# Side-chain replacements in a nanobody against a Psychrobacter HTH protein

The target was an HTH iclR-type domain-containing protein from Psychrobacter.

Target sequence: MMNGPIEKIFRIMRLINSSNQPLNPREIADKTDMNIRTVQRLALHLTEEGLIDFGNRSNGYEFMKKGLKV

Starting nanobody, numbered sequentially along its chain: QVQLQESGGGLVQAGGSLRLSCAASGRTDVIRITGWFRQAPGKEREFVAAIIWSSGSTKYVDSVKGRFTISRDNSKNTVYLEMNSLKPEDTAVYYCGARLYDSSGLGGEEEYAYWGQGTQVTVSS

Here is the predicted structure of the unmutated complex.
């Protein structure tokens, strides 16, 4: 099976939607075994589409499922 | 998304000065760190300087300390690299990069998600 852009998006979304904690790009990359450059680009894109949320945290900006209070 | 555009490169004699600009557009509110890197022909891209947007904290490669200054203008979403006492070994294409998270490791180019097209700096002897 090819590891294309759509599959990478779903891997990020599954991780974020299953987490009750915000995740920074390093954490997402480690948990999905993805290139951190790609993680940042895709996670921001998902945020712009309204599919995940984005927040400013002490360790930088973090990504979270929609509606998570932080 | 984030777009970056470098400017300010050029030809200068050794001992001279240049100021590079990295103008950010698009979703600039998500940028945490801007870094300058440079690449001479046939060499790997090397870290030059970085600034953390929230704190203003900076880091420099040793070879440019005391000669280069990185700064940020929040009102223009622009990061500058003031280069003084330029040497021929500073000749390179200079790139600015942006990343969306903080960490102690500012110098790793693989951590930067967005890049400009580069601006050439040539220092003649």
């Amino acid at each position: 099976m090819m590891n294309g852009p759509i599959e990478k998006i779903f891997r990020i979304m599954r991780l974020i939607n299953s987490s009750n904690q915000p995740l920074n790009p390093r954490e997402i990359a480690d948990k999905t075994d993805m290139n951190i450059r790609t993680v940042q680009r895709l996670a921001l894109h998902l945020t712009e589409e309204g599919l995940i949320d984005f927040g400013n945290r002490s360790n930088g900006y973090e990504f979270m499922k929609k509606g998570l209070k932080v | 998304q984030v777009q970056l555009q470098e400017s300010g490169g050029g030809l200068v004699q050794a001992g001279g000065s240049l100021r590079l600009s990295c103008a950010a557009s698009g979703r600039t509110d998500v940028i945490r760190i801007t870094g300058w890197f440079r690449q001479a022909p046939g060499k790997e891209r090397e870290f030059v300087a970085a600034i953390i947007w929230s704190s203003g904290s900076t880091k420099y490669v040793d070879s440019v300390k005391g000669r280069f200054t990185i700064s940020r203008d929040n009102s223009k979403n622009t990061v500058y690299l003031e280069m003084n006492s330029l040497k021929p070994e500073d000749t390179a294409v200079y790139y600015c990069g942006a990343r969306l998270y903080d960490s102690s490791g500012l110098g790793g180019e693989e951590e930067y998600a967005y890049w400009g097209q580069g601006t050439q700096v040539t220092v003649s002897s």

All structures and changes in binding described here were computed rather than measured.

## L100F and Y114R

Together, L100F and Y114R likely made the nanobody a much looser binder than the starting design. In the binder's CDR3, L100 had rested against target Q40 and L44, with a backbone hydrogen bond to Q40, while Y114 lay against target R41. The candidate could not be placed reliably. Crowding by phenylalanine or repulsion between arginines may have been responsible.

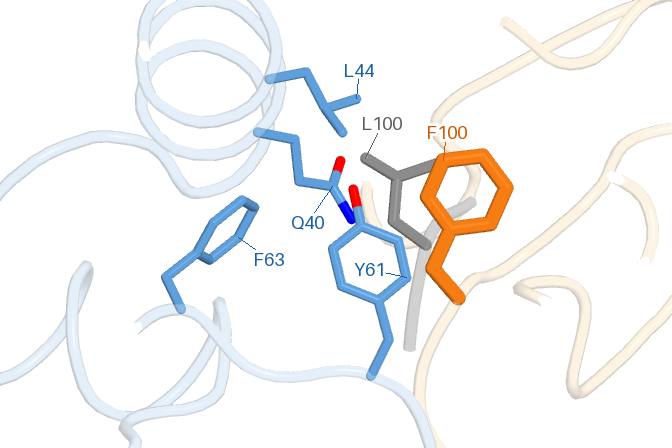
Binder L100F near target Q40, L44, Y61 and F63, with the old side chain gray, the new one orange and target residues blue. Here and below, any dashes link polar atoms that lie close in one sampled model; a bond that most other predictions lack is treated as absent in the text.

## Y101V and Y112E

The predicted grip of the Y101V and Y112E candidate loosened sharply. In CDR3, Y101 had touched target P25, I36 and Q40, and the backbone of Y112 had hydrogen-bonded to target R37. No dependable binding geometry emerged. Valine may have been too short to replace the ring, although its effect could not be separated from the glutamate's.

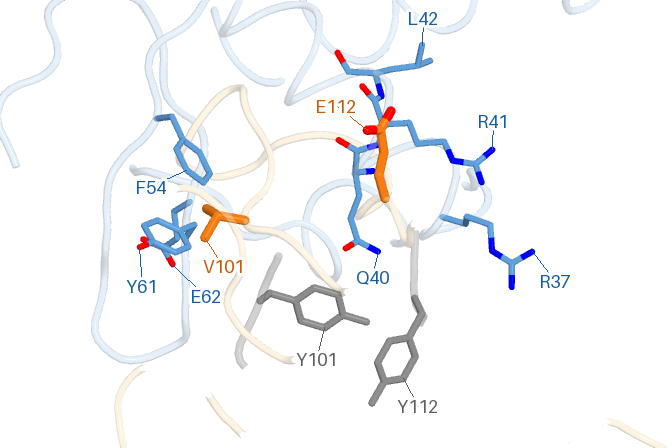
Binder Y101V and Y112E, laid onto the earlier pose, near target R37, Q40, R41 and Y61.

## A113F

The computed verdict on A113F was much poorer binding. This CDR3 alanine had nestled against target R37 and Q40, its backbone hydrogen-bonded to R41. With phenylalanine, the binder's position became uncertain, suggesting that a ring could not fit where the loop ran so close to the target helix.

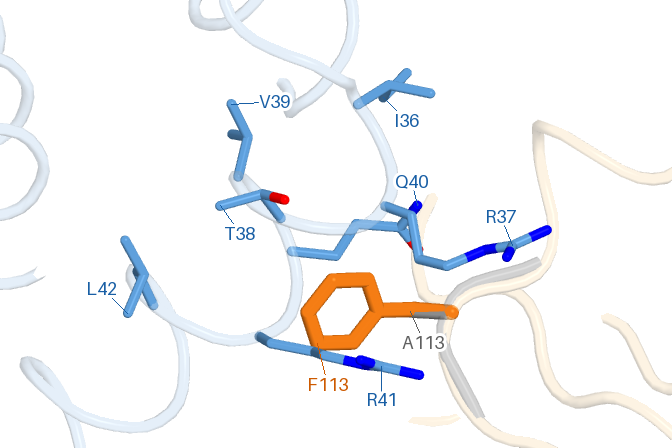
Binder A113F, laid onto the earlier pose, beside target R37, Q40 and R41.

## L106P and A113L

With L106P and A113L, predicted binding was diminished. CDR3 position 106 made no lasting target contact as either residue. L113 touched target Q40 and R41 but lacked alanine's contact with R37 and backbone bond to R41. Binder R27 gained a salt bridge to target E48, while binder Q1 lost its hold on L44 and E48. Leucine may have displaced the loop, though proline could also have reshaped it.

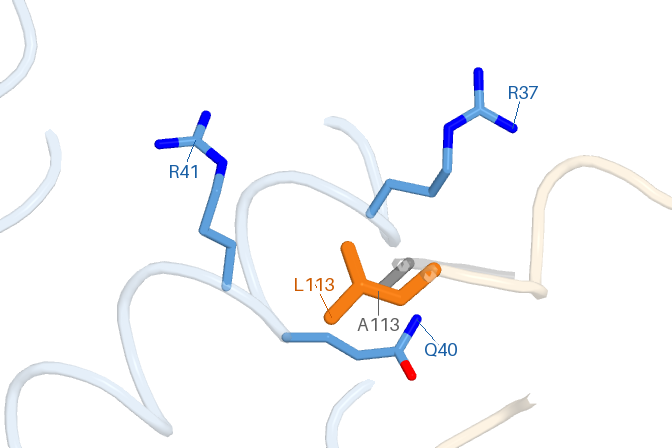
Binder A113L beside target R37, Q40 and R41.

## R27N and Y112F

Versus the starting design, the R27N and Y112F candidate was probably much the weaker binder. R27, in CDR1, had only grazed target L44, T47, E48 and F54, and binder Y112 had bonded to target R37 through its backbone. The new complex was too uncertain to interpret, and those modest contacts did not explain so large a loss.

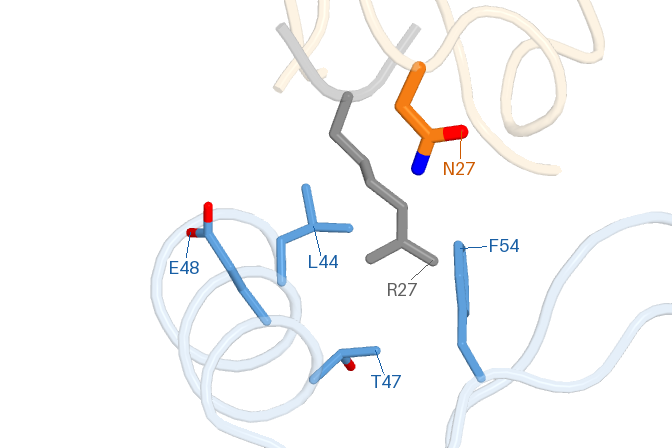
Binder R27N near target L44, T47, E48 and F54.

## R99F and Y114G

R99F with Y114G likely loosened binding. In CDR3, R99 had brushed target Q40, and Y114 had covered part of target R41. The candidate found no trustworthy placement. Glycine offered no side chain to lie along the arginine, a plausible cost, but the new phenylalanine may also have interfered.

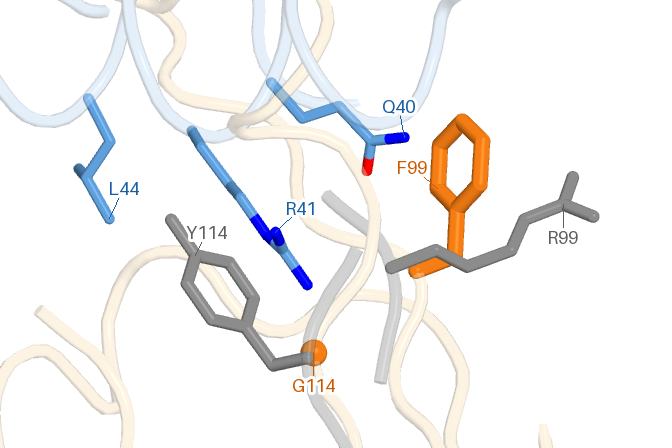
Binder R99F and Y114G, laid onto the earlier pose, near target Q40, R41 and L44.

## R32F and Y114W

The modelled grip of the R32F and Y114W candidate tightened, making it the best design so far. In CDR1, R32 had hydrogen-bonded to target N56 and touched G60 and Y61. F32 gave up that bond but lay along target S58, N59, G60 and Y61. W114 extended the tyrosine's contact with target R41 to Q40 and L44.

Elsewhere, binder R27 formed a salt bridge with target E48, binder Q1 lost its backbone bond to E48, and binder L100 exchanged target L44 for F63. Broad rings can cover both exposed backbone and the carbon portions of polar side chains, which may explain the gain, though neither replacement was tested alone.

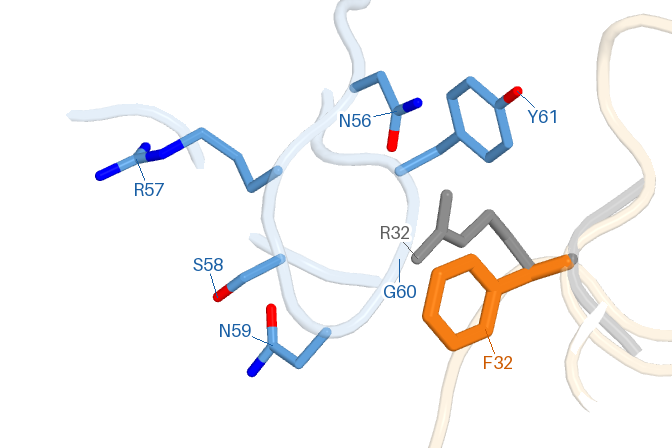
Binder R32F against the target stretch from N56 to Y61.

## Y101G and Y112F

For Y101G with Y112F, the predicted verdict was far worse binding than the best design so far. G101 merely skimmed target P25 and N59 through Y61, losing the tyrosine's firm contacts with P25, I36 and Q40. F112 only brushed target R37, and binder L100 lost a backbone bond to target Y61. Removing the ring at 101 may have left the loop unsupported, but Y112F had also appeared in an earlier weakened candidate.

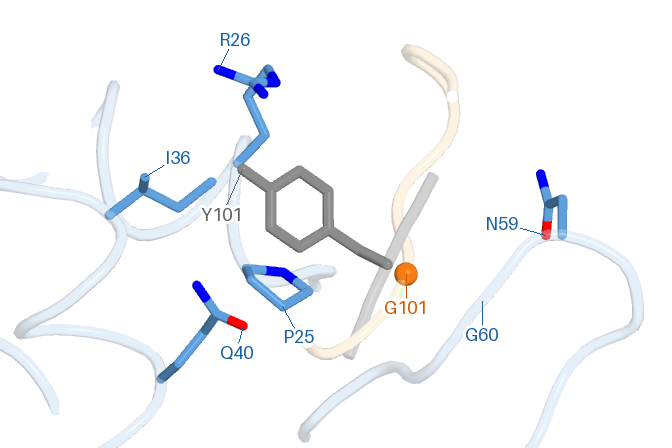
Binder Y101G near target P25, I36, Q40, N59 and G60.

## V30M and R99G

Predicted binding was enhanced by V30M and R99G, and both were carried forward. In CDR1, V30 had touched target L44 and F54. M30 kept these and also reached Y61 and F63, as suits a long, flexible, nonpolar side chain on a hydrophobic patch. G99, like the arginine, made only slight contact with target Q40.

Binder Y101 gained a hydrogen bond to target N24 and left I36, while binder R27 traded its salt bridge for contact with target L44. Methionine's reach was the visible explanation, but removing an arginine near a positively charged surface may also have helped.

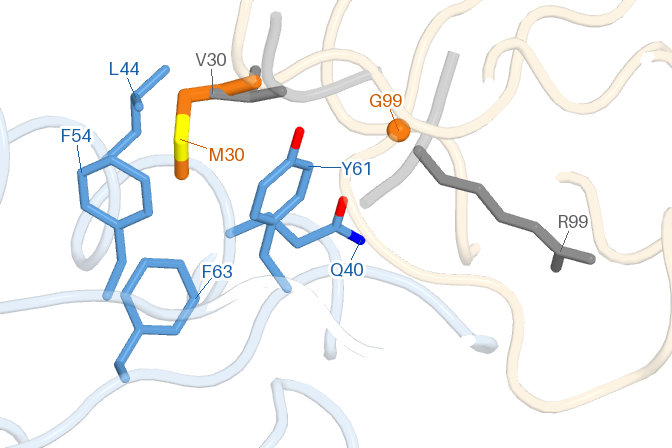
Binder V30M and R99G with target Q40, L44, F54, Y61 and F63.

## E110R and E111F

Against the best design so far, the E110R and E111F candidate was probably a far weaker binder. In CDR3, E110 had lightly touched target I36 and R37, whereas R110 brought a positive charge close to target R26. F111 preserved the glutamate's contact with target I36 and backbone bond to Q40. The likely problem was electrostatic, since acidic residues had vanished beside the target's arginines and a repelling charge had arrived.

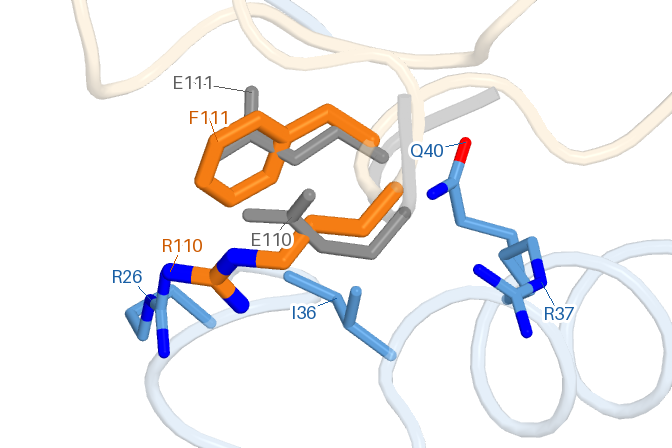
Binder E110R and E111F near target R26, I36, R37 and Q40.

## D29Y

D29Y likely made the binder neither tighter nor looser, and it was not retained. Both residues at this CDR1 position hydrogen-bonded to target Y61 through their backbone, which may explain why the side chain mattered little. Contacts gained and lost elsewhere apparently balanced.

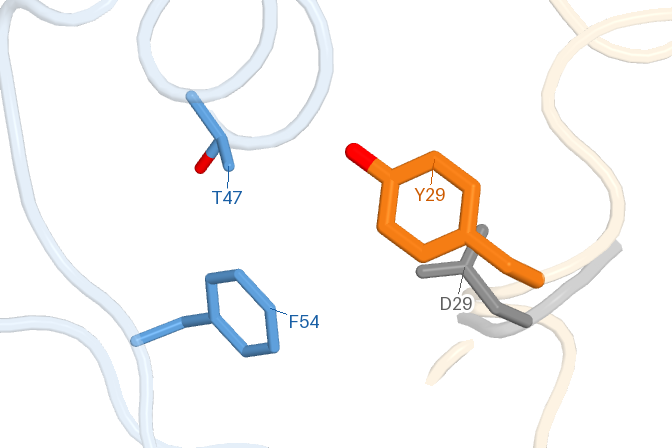
Binder D29Y near target T47 and F54.

## F32Q and E110M

The computed grip of the F32Q and E110M candidate loosened greatly, and its orientation on the target was unresolved. The binder had lost both the ring lying along target S58 through Y61 and an acid near target I36 and R37. Either loss could have mattered.

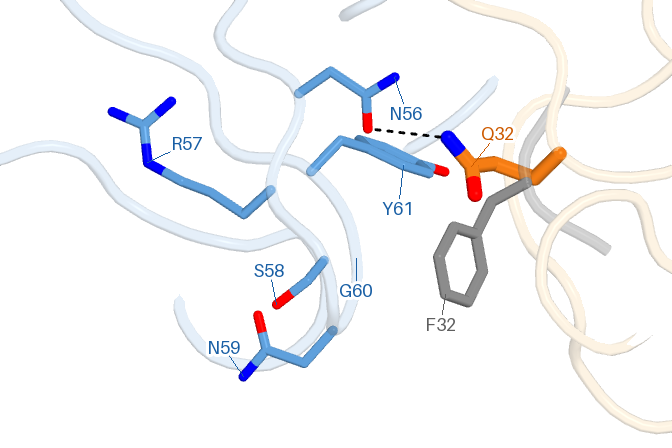
Binder F32Q beside the target stretch from N56 to Y61.

## G99S

The predicted verdict on G99S was steady binding, so glycine stayed. Serine formed a hydrogen bond to target Q40, which glycine had scarcely reached. Such a bond may simply replace one to water, yielding little net benefit.

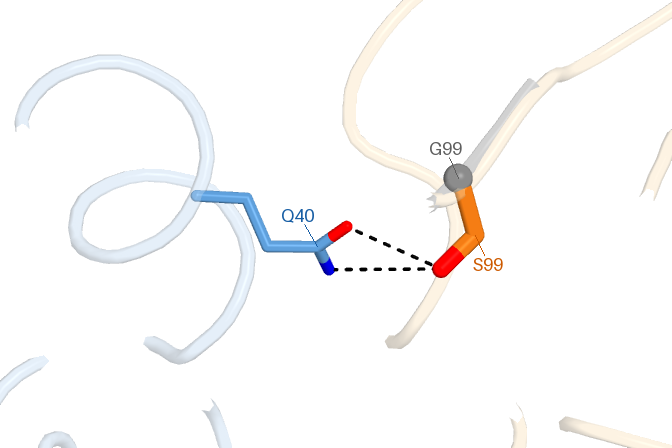
Binder G99S beside target Q40.

## E111D

Modelled binding was enhanced by E111D, which became part of the best design so far. Aspartate kept the backbone bond to target Q40 but no longer touched I36, against which binder E110 now settled. The shorter side chain may have made room for its neighbour while preserving the negative charge.

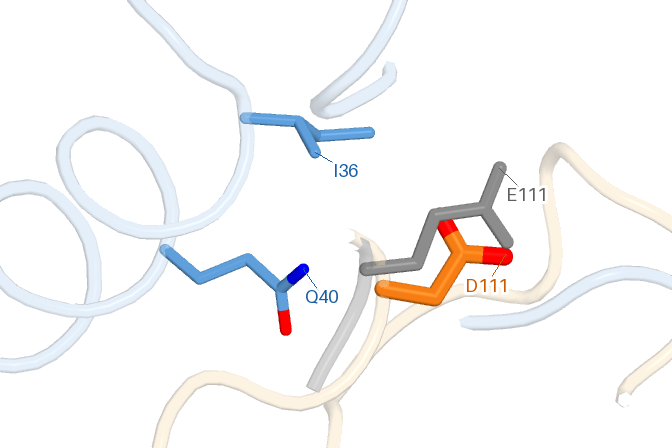
Binder E111D near target I36 and Q40.

## L100F

Versus the best design so far, the L100F candidate was probably much the weaker binder. L100 had fitted against target Q40 and F63, with backbone hydrogen bonds to Q40 and Y61. Phenylalanine alone was enough to leave the complex poorly defined, suggesting that a rigid ring disrupted this close fit.

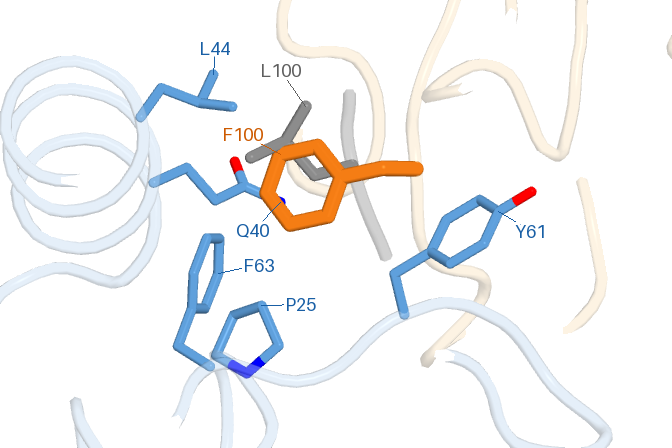
Binder L100F among target P25, Q40, L44, Y61 and F63.

## D111I

D111I likely made the nanobody a much looser binder. The backbone bond to target Q40 survived, so the contacts did not explain the loss. Isoleucine may have removed a longer-range attraction to the target's arginines, or its branching may have strained the loop.

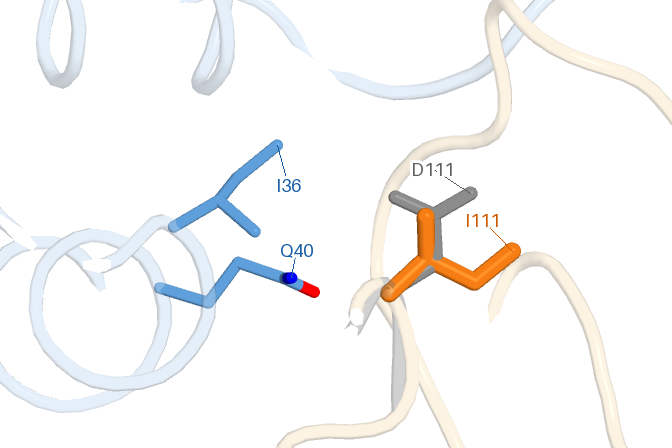
Binder D111I near target I36 and Q40.

## F32V and Y112P

The predicted grip of the F32V and Y112P candidate slackened severely, and no credible arrangement of the complex remained. Valine was probably too small to cover target S58 through Y61 as F32 had. Binder Y112 had only grazed target R37, but proline could have distorted CDR3.

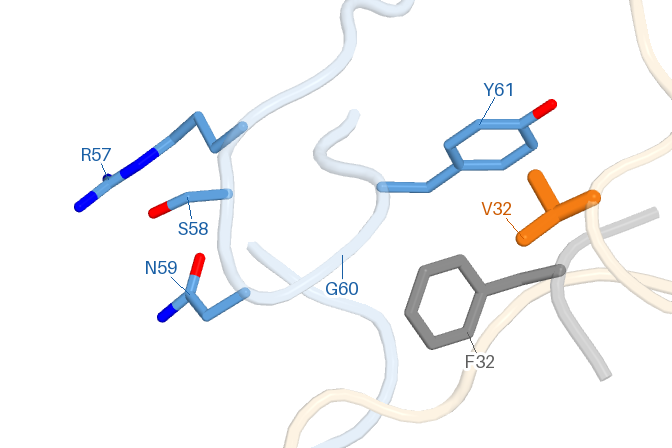
Binder F32V beside the target stretch from R57 to Y61.

## D102G and E110M

For D102G with E110M, the computed verdict was much worse binding. In CDR3, G102 kept the aspartate's backbone bond to target N59. E110 had by now formed a salt bridge with target R26 and rested against I36, whereas M110 touched only R37. Binder Y101 also lost its hydrogen bond to target N24. The missing salt bridge was a plausible cause, although glycine also removed a charge and added flexibility.

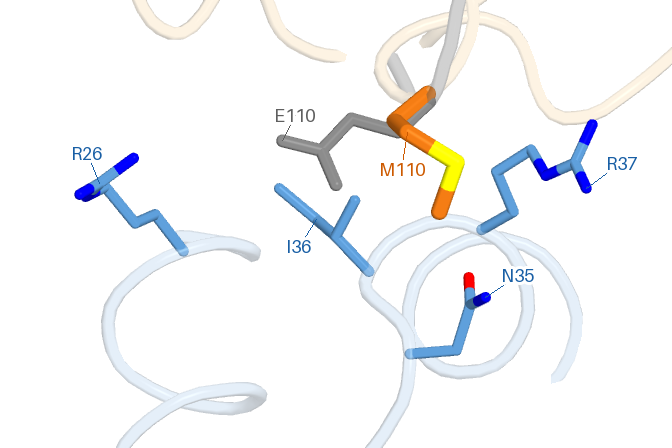
Binder E110M near target R26, N35, I36 and R37.

## What the predictions favor against this target

The best design overall carried V30M, R32F, R99G, E111D and Y114W. It was predicted to bind far better than the starting nanobody, with a confidently modelled interface.

Final sequence: QVQLQESGGGLVQAGGSLRLSCAASGRTDMIFITGWFRQAPGKEREFVAAIIWSSGSTKYVDSVKGRFTISRDNSKNTVYLEMNSLKPEDTAVYYCGAGLYDSSGLGGEEDYAWWGQGTQVTVSS

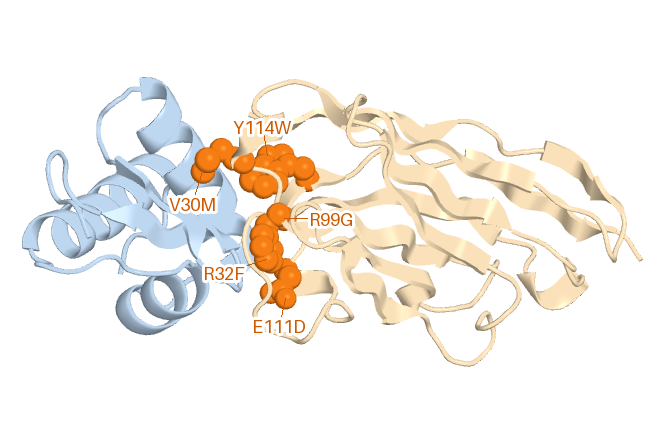
The final complex, with the target pale blue, the binder pale orange and side chains that differ from the start as orange spheres.

The predictions favored broad nonpolar coverage: methionine at binder position 30 on target L44, F54, Y61 and F63, phenylalanine at 32 along target S58 through Y61, and tryptophan at 114 over target Q40, R41 and L44. These arrived in pairs of replacements, so their individual contributions remained uncertain. Candidates that kept tyrosine at 101, beside target N24 and P25, also fared better than those with a small residue there.

Where CDR3 hydrogen-bonded to the target through its backbone, the predictions favored leucine at 100 and alanine at 113, and strongly disfavored phenylalanine at either. Near the target's arginines they favored acids, with glutamate at 110 pairing with target R26 and aspartate at 111. Binder position 29 tolerated aspartate or tyrosine, and 99 tolerated glycine or serine. On this evidence, a binder should avoid extra bulk at 100 and 113, neutral or positive residues at 110 and 111, and casual replacement of Y112, which was altered only in pairs but always with a large predicted loss.